Researcher: The target is the nitroimidazole reductase NimA-like FMN-containing flavoprotein from Corynebacterium renale.

Its sequence is: MSEVHAILGNMTTSPITELTRAESLDKLRTLNIGRLVVHRSEDIDIFPINYAVDEESDIYIHTTAGDKLFSLTLNPDVLFEVDDFSTTNAWSVIVRGQAAVVEKQADIAHAESLEMRTWIPTPKDTFVRIQPAEVSGRAFTLQK

The starting nanobody, numbered sequentially along the chain, is: EVQLVESGGGLVQAGGSLRLSCVASGIISPFNVLAWYRQPPGNERDWVATILADMTLYADSVKGRFTVSRDNAKNTLYLQMNSLEPEDTATYYCWDHDNKIWGQGTLVTVSS

Co-folded model of the target and the binder:
């Protein structure tokens, strides 16, 4: 009971179901935009990113945030969050994992083969792979 | 506007423990990215730990010694500091990244 309230803050009495790792990863496959949290020695950056999940459950990001990518060489631990709030149902998934710029040509080709929706194309597009270490998912019903 | 107030700092011997608190004046969403930073004397602020809902990350220098947690019912962020070393001496600040709000800081001094 108390841990459930800690996650949702101001939502009282809502029924909440903890999702398994597999269920959480399946939720991620249904959307393509999330929030990436990266850390620098003096700062935290959070930005929306376009992503896809491959068959091995690795998360691939297509990004033009080149200066933010430098942070990954210093601290590859990232948090990644996706949620979906409909009128009656909602879920949230948070992933902690290791992120790295995709550099090998075969891995780039793999990332390109995933069905991603591209924002506006830029000349400095880069792929990042997140290997999930911990996955936490929750689902709940919203009351009218 | 939300304000953050740290407390729990003080003087402690090396090897000791302290628990810092950061109380918010209003409700903070569990999806806000909250963090602890520290500023050693004469130096810039350095990141210490981050919490987003139930997920945490730590700077290498504090892994295994420090634990960040939150109590959403009390609008409070905590930092449990164990096995303190003199190099941990600093003013500790809490940070709410989503609201761009810093606390006022609480001084921790670790004596050898």
């Amino acid at each position: 009971m108390s841990e459930v309230h800690a996650i949702l803050g101001n939502m009282t009495t809502s029924p909440i179901t903890e999702l398994t790792r597999a269920e959480s990863l399946d939720k991620l496959r249904t959307l393509n935009i999330g929030r990436l949290v990266v850390h620098r020695s003096e700062d935290i950056d959070i930005f929306p990113i376009n992503y896809a999940v491959d068959e091995e459950s690795d998360i691939y990001i297509h990004t033009t945030a080149g200066d933010k990518l430098f942070s990954l060489t210093l601290n590859p631990d990232v948090l990644f969050e996706v949620d979906d709030f409909s009128t009656t149902n909602a879920w949230s998934v948070i992933v902690r994992g290791q992120a790295a710029v995709v550099e090998k040509q075969a891995d780039i080709a793999h990332a390109e083969s995933l069905e991603m929706r591209t924002w506006i194309p830029t000349p400095k597009d880069t792929f990042v792979r997140i290997q999930p270490a911990e996955v936490s998912g929750r689902a709940f019903t919203l009351q009218k | 506007e939300v304000q953050l107030v740290e407390s729990g700092g003080g003087l402690v011997q090396a090897g000791g423990s302290l628990r810092l608190s950061c109380v918010a004046s209003g409700i903070i969403s569990p999806f806000n990215v909250l963090a602890w930073y520290r500023q050693p004397p004469g130096n810039e602020r350095d990141w210490v730990a981050t919490i987003l809902a139930d997920m945490t990350l730590y700077a290498d220098s504090v892994k295994g010694r420090f634990t960040v947690s939150r109590d959403n019912a009390k609008n409070t962020l905590y930092l449990q500091m164990n096995s303190l070393e003199p190099e941990d001496t600093a003013t500790y600040y809490c940070w709410d990244h989503d609201n761009k709000i810093w606390g006022q800081g609480t001084l921790v001094t670790v004596s050898s």

Modeller: The structures are computed, and every statement about binding is inferred from them rather than measured.

Researcher: What does L57W do in the nanobody's CDR2?

Modeller: Predicted binding is much weaker. The leucine nestles among target H39, D77, V78, L79 and R96, whereas the tryptophan mutant cannot be placed reliably. An indole is probably too bulky for this spot. The starting design stays as the reference, the best so far, on which each mutant is built and against which it is judged.

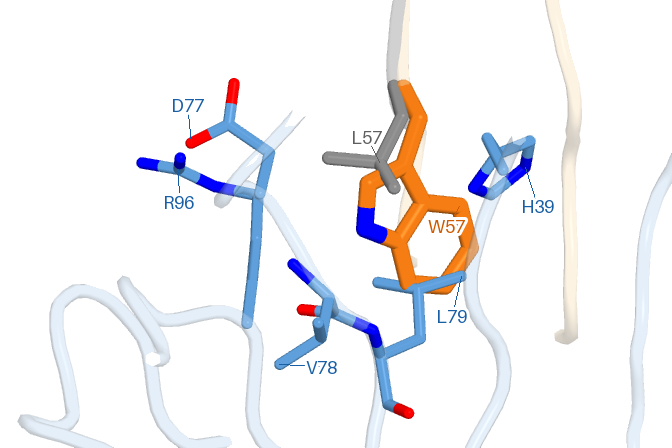
L57W is overlaid on the earlier pose near target H39, L79 and R96, with the old side chain gray, the new one orange and target residues blue. Dashes in these pictures mark polar contacts in a single prediction; some don't hold up in repeat predictions, and the text doesn't count them.

Researcher: And V33L, in CDR1?

Modeller: The modelled interface deteriorates. Valine rests against target I46, and with leucine the binding arrangement becomes uncertain. Both are hydrophobic, so the difficulty likely lies in length or branching. Valine stays.

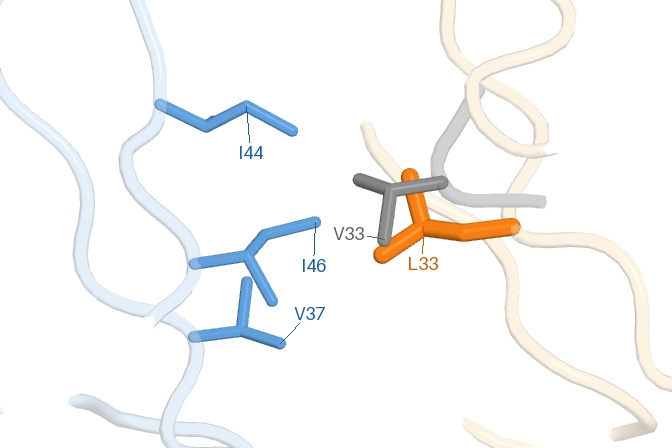
V33L is shown beside target V37, I44 and I46.

Researcher: What about F31V in the same loop?

Modeller: That replacement is predicted to be beneficial, and the mutant becomes the reference. The backbone hydrogen bond to target R35 persists, while packing moves from target S92 to E81. Elsewhere, binder E44 no longer sits close to the similarly charged target E42. The smaller side chain may let the nanobody settle more comfortably.

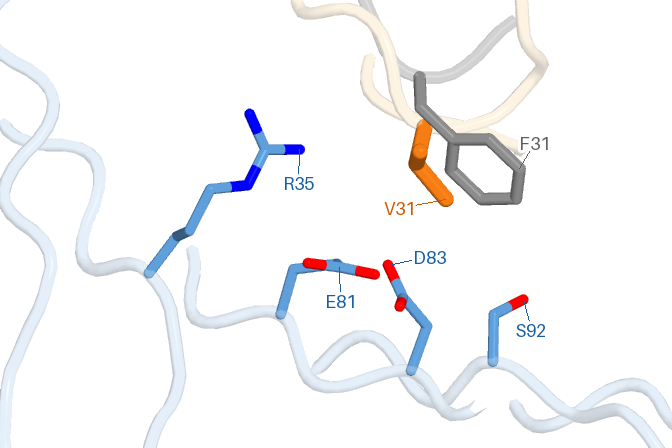
F31V appears with target R35, E81, D83 and S92.

Researcher: How does L57E fare together with D98R in CDR3?

Modeller: The modelled interface deteriorates sharply, leaving no dependable pose, so neither is kept. Glutamate would put a negative charge where leucine touches target D77 and L79. Arginine would turn the salt bridge with target R35 into a meeting of positive charges. Either could be responsible.

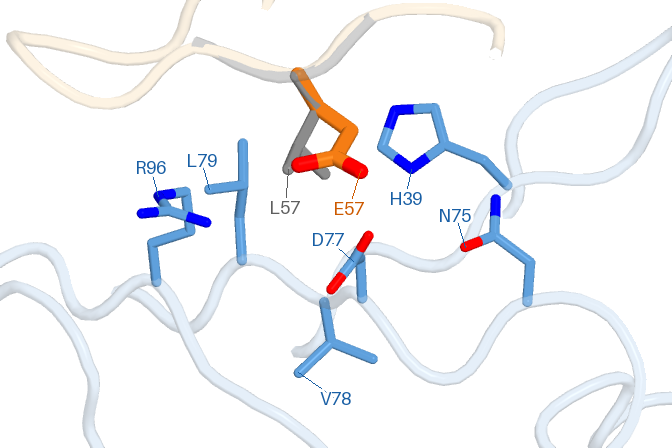
L57E is superimposed on the earlier pose among target H39, D77, L79 and R96.

Researcher: What happens with M55A in CDR2?

Modeller: It is predicted to be strongly deleterious and is dropped. Methionine lies across the target's strand residues I94, E134, V135 and S136, while alanine touches only L79. Framework residues Y37 and W47 gain contacts with target D43, but binder Y37 loses its packing against target I44, as does binder T50 against H39. The long side chain seems to anchor the wider interface.

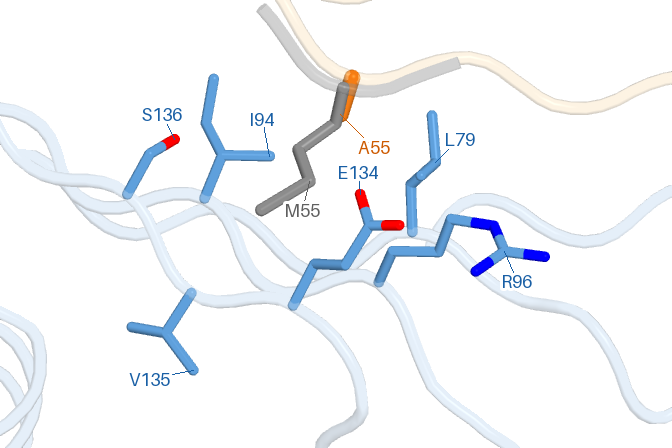
M55A is drawn with target L79, I94, E134, V135 and S136.

Researcher: And L52H, also in CDR2?

Modeller: Predicted binding is far weaker, so leucine remains. It contacts target L79, E81 and I94, and histidine yields no trustworthy placement. A flat, polar ring presumably fits poorly against the two aliphatic residues.

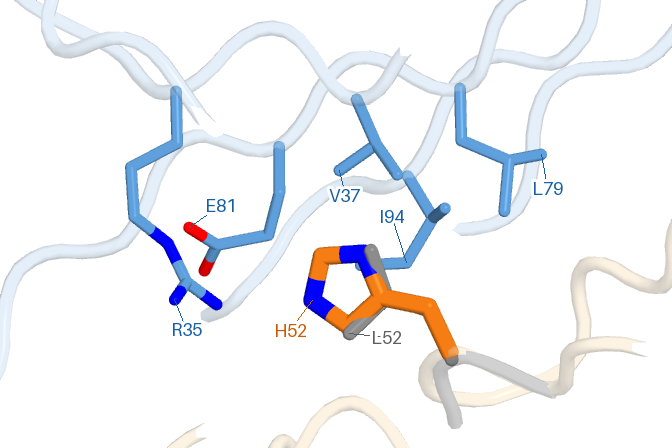
L52H is laid onto the earlier pose beside target L79, E81 and I94.

Researcher: Suppose CDR3 takes both H97W and D98V?

Modeller: The pair is predicted to be highly deleterious and is discarded. Histidine touches target I44 and I46 and hydrogen-bonds to the I44 backbone; tryptophan retains only I46. Valine gives up the salt bridge to target R35 and finds no lasting partner. The nanobody also shifts, with its V31 leaving target E81 and its Y37 leaving I44. The effects of added bulk and lost charge cannot be separated here.

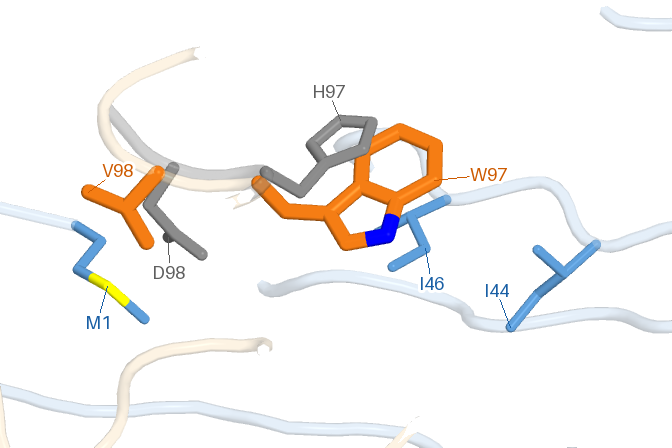
H97W and D98V are shown near target I44 and I46, with the old binder overlaid on the new pose.

Researcher: Back in CDR1, what does V33N give?

Modeller: Much weaker predicted binding, and no settled pose. In the reference, valine meets target V37 and I46. Asparagine is similar in size, but its amide would probably lack hydrogen-bond partners on that greasy patch, so valine stays.

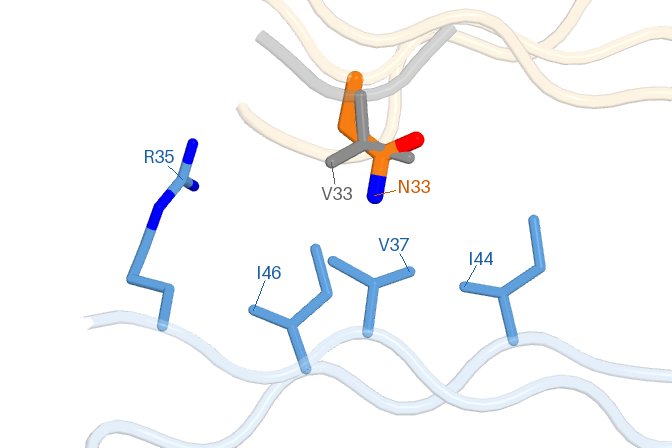
V33N is placed on the earlier pose near target V37, I44 and I46.

Researcher: How about L57F combined with D98S?

Modeller: The modelled interface deteriorates greatly, with no reliable arrangement, and both are left behind. Phenylalanine may crowd the leucine's niche by target H39 and L79, while serine cannot supply the salt bridge to target R35. Their separate costs are unknown.

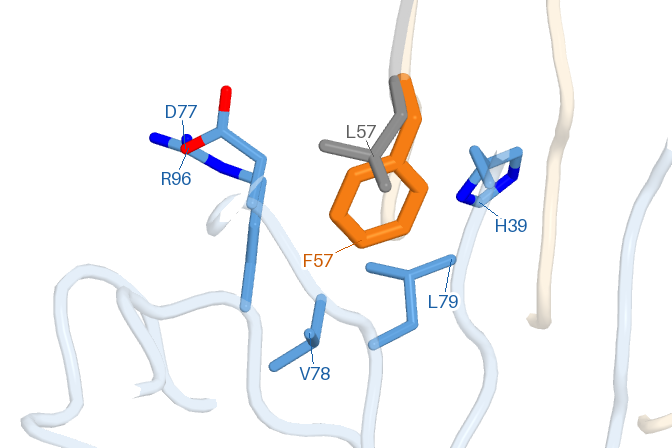
L57F is overlaid on the earlier pose with target H39, D77, L79 and R96.

Researcher: What follows from T50P and D54P together in CDR2?

Modeller: Predicted binding is far weaker, the pose is uncertain, and the reference stands. Threonine packs against and hydrogen-bonds to target H39, while aspartate hydrogen-bonds to target S136 and pairs with R138. Proline side chains offer none of those polar interactions, and their rings might also distort the backbone.

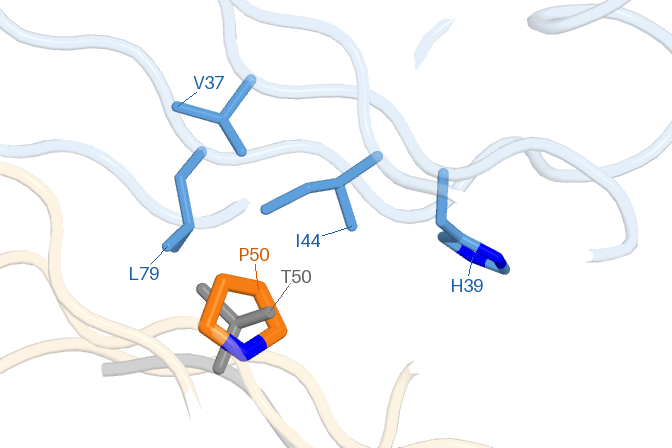
T50P is shown with target V37, H39, I44 and L79.

Researcher: And T50R alone?

Modeller: This is predicted to be strongly deleterious too. No convincing complex emerges, plausibly because a long, charged arginine cannot fit where the compact threonine meets target H39. Threonine is retained.

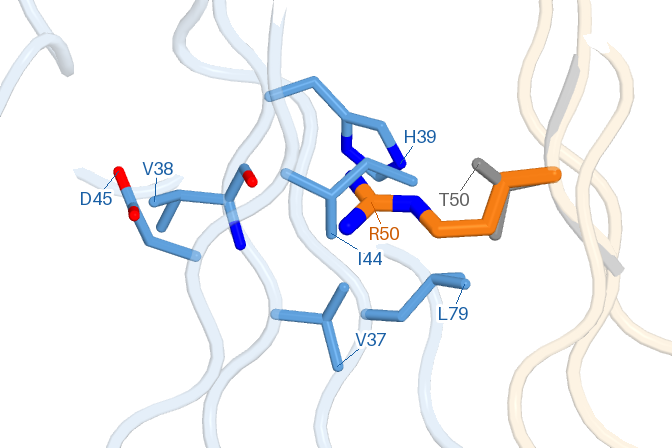
T50R is superimposed on the earlier pose near target V37, H39 and I44.

Researcher: What does T56S do in CDR2?

Modeller: The modelled interface improves, making this mutant the reference. The contacts do not explain why. Both side chains only graze target R96, and the one new feature, framework D46 approaching target E42, brings like charges together.

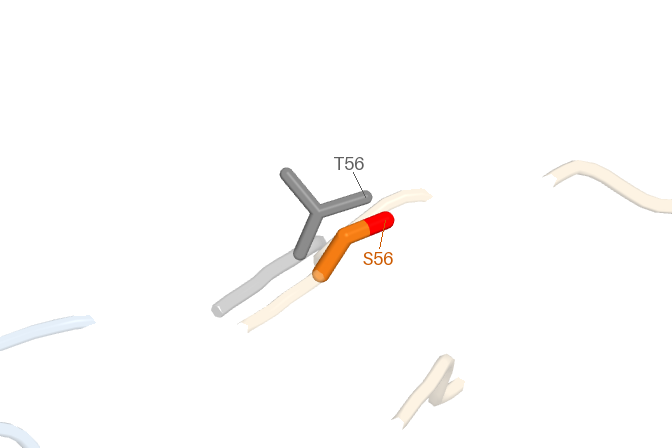
T56S is shown with no target residue near enough to be drawn.

Researcher: How does D54L compare with that reference?

Modeller: Its predicted binding is much weaker, with no well-defined pose. Aspartate hydrogen-bonds to target S136, which leucine's side chain cannot do. That suggests the site needs a polar partner, and aspartate stays.

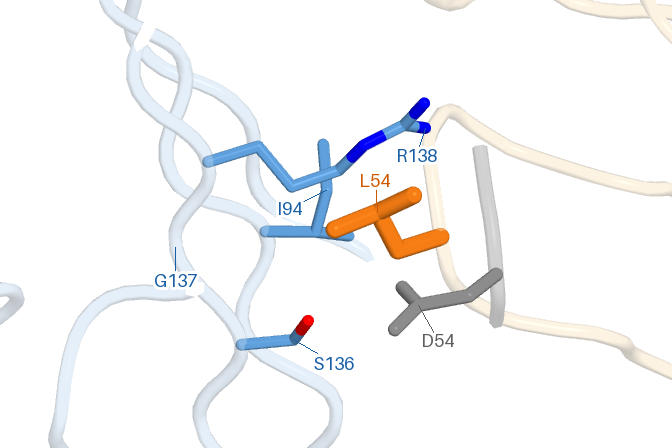
D54L is laid onto the earlier pose beside target I94, S136 and R138.

Researcher: What about L52K?

Modeller: The modelled interface deteriorates severely, and the nanobody has no dependable placement. Lysine would bring a charge to the leucine's site against target L79, E81 and I94. Although E81 is a possible partner, burying that charge beside hydrophobic residues probably costs too much. Leucine is kept.

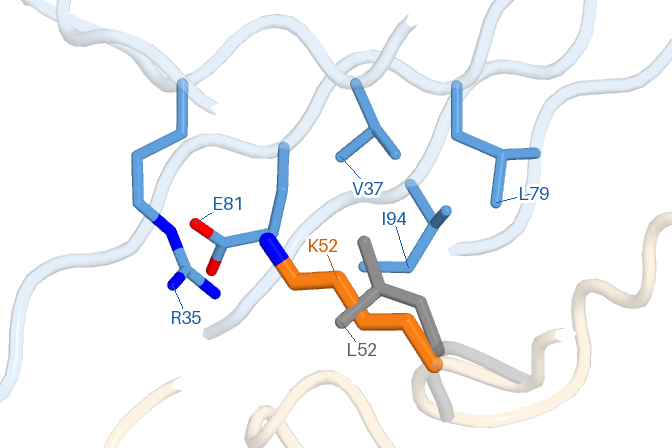
L52K is overlaid on the earlier pose among target L79, E81 and I94.

Researcher: And H97M in CDR3?

Modeller: Predicted binding is weaker, so it is not adopted. Methionine keeps histidine's contacts with target I44 and I46 and adds D45, but binder V33 loses its contact with I46. The longer chain may gain its reach at the expense of neighbouring packing.

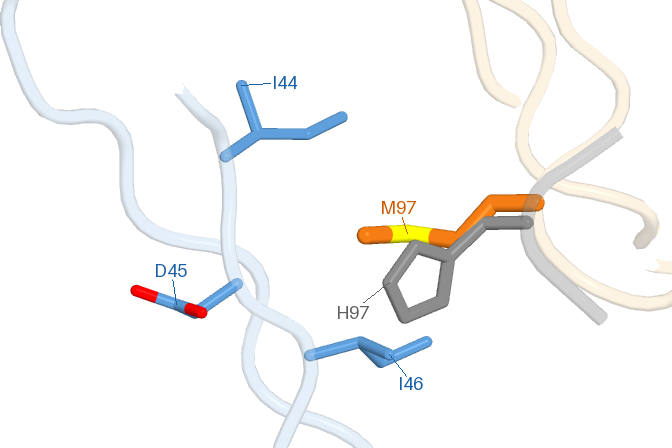
H97M appears beside target I44, D45 and I46.

Researcher: What happens with I27L in CDR1 plus H97V?

Modeller: Predicted binding is stronger, and both enter the reference. Binder position 27 still touches L8 on a target helix, and position 97 still meets target I44 and I46. The framework gains hydrogen bonds, from Y37 to the backbone of target E42 and from the W47 backbone to E42. A compact valine may suit the two isoleucines, but neither replacement can be credited alone.

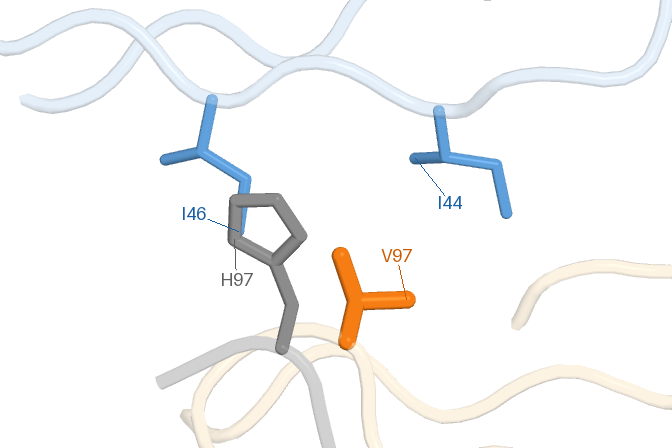
H97V is drawn with target I44 and I46.

Researcher: How does V33I fare?

Modeller: It is predicted to be highly deleterious, so valine remains. Isoleucine keeps target I46 but loses V37, and CDR1 residues L27, P30 and V31 lose their packing against target L8, M11 and E81, respectively. New framework hydrogen bonds and a salt bridge from binder K63 to target D77 do not compensate. One extra carbon seems enough to unseat the loop.

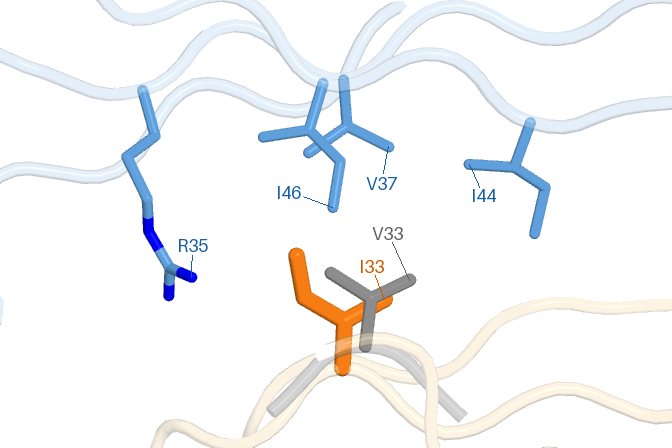
V33I is shown among target R35, V37, I44 and I46.

Researcher: And M55I?

Modeller: That is predicted to be about neutral, leaving the reference unchanged. Isoleucine keeps target I94, E134 and S136 and trades V135 for R96, while binder L57 loses touch with target D77. Unlike alanine, it apparently has enough hydrophobic bulk to cover this surface.

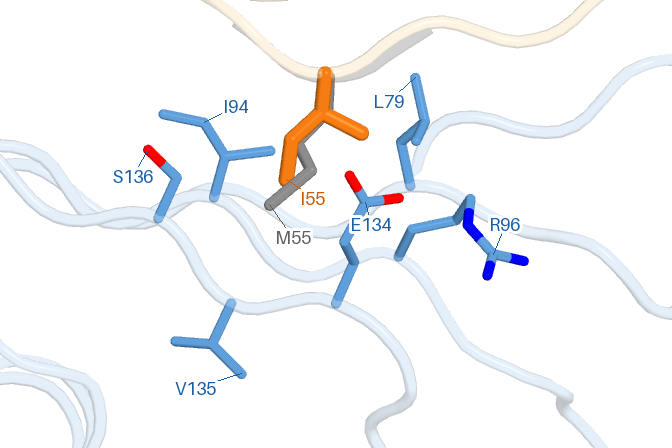
M55I appears with target I94, R96, E134, V135 and S136.

Researcher: Which design comes out best overall?

Modeller: The one carrying I27L, F31V, T56S and H97V. Its predicted binding is much stronger than the starting nanobody's, and its interface is modelled with confidence.

Its sequence is: EVQLVESGGGLVQAGGSLRLSCVASGLISPVNVLAWYRQPPGNERDWVATILADMSLYADSVKGRFTVSRDNAKNTLYLQMNSLEPEDTATYYCWDVDNKIWGQGTLVTVSS

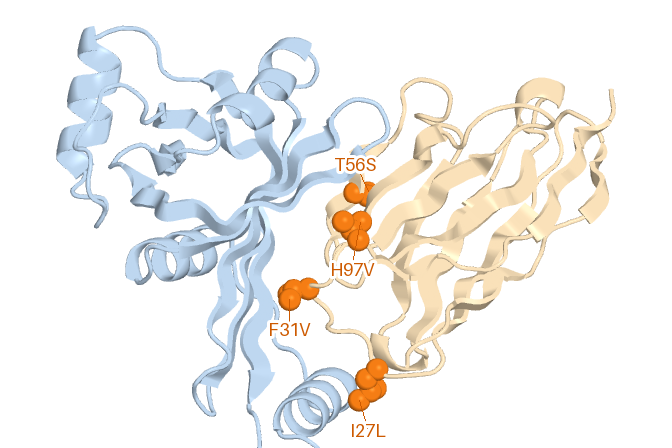
The final complex shows the target in pale blue and the binder in pale orange, with the side chains changed by I27L, F31V, T56S and H97V as orange spheres.

Researcher: So what does this target want from a binder?

Modeller: The predictions favor closely fitted aliphatic side chains against its strands. Binder V33 covers target V37 and I46, binder L52 meets L79 and I94, and binder L57 sits by H39, L79 and R96. Position 55 appears to need a sizeable hydrophobic residue, either methionine or isoleucine. Valine is preferred to phenylalanine at 31 and serine to threonine at 56, while V97 and L27 are supported only as a pair.

Around that packing, the models favor short polar partners: binder T50 for target H39, and binder D54 for target S136 and R138. Binder D98 pairs with target R35, though its own contribution is never isolated. Framework Y37 and W47 add contacts around target H39, E42 and I44.

They disfavor enlarging position 33 or making it polar, putting histidine or lysine at 52, cutting 55 down to alanine, placing tryptophan at 57, and giving up the short hydrogen-bonding side chains at 50 and 54.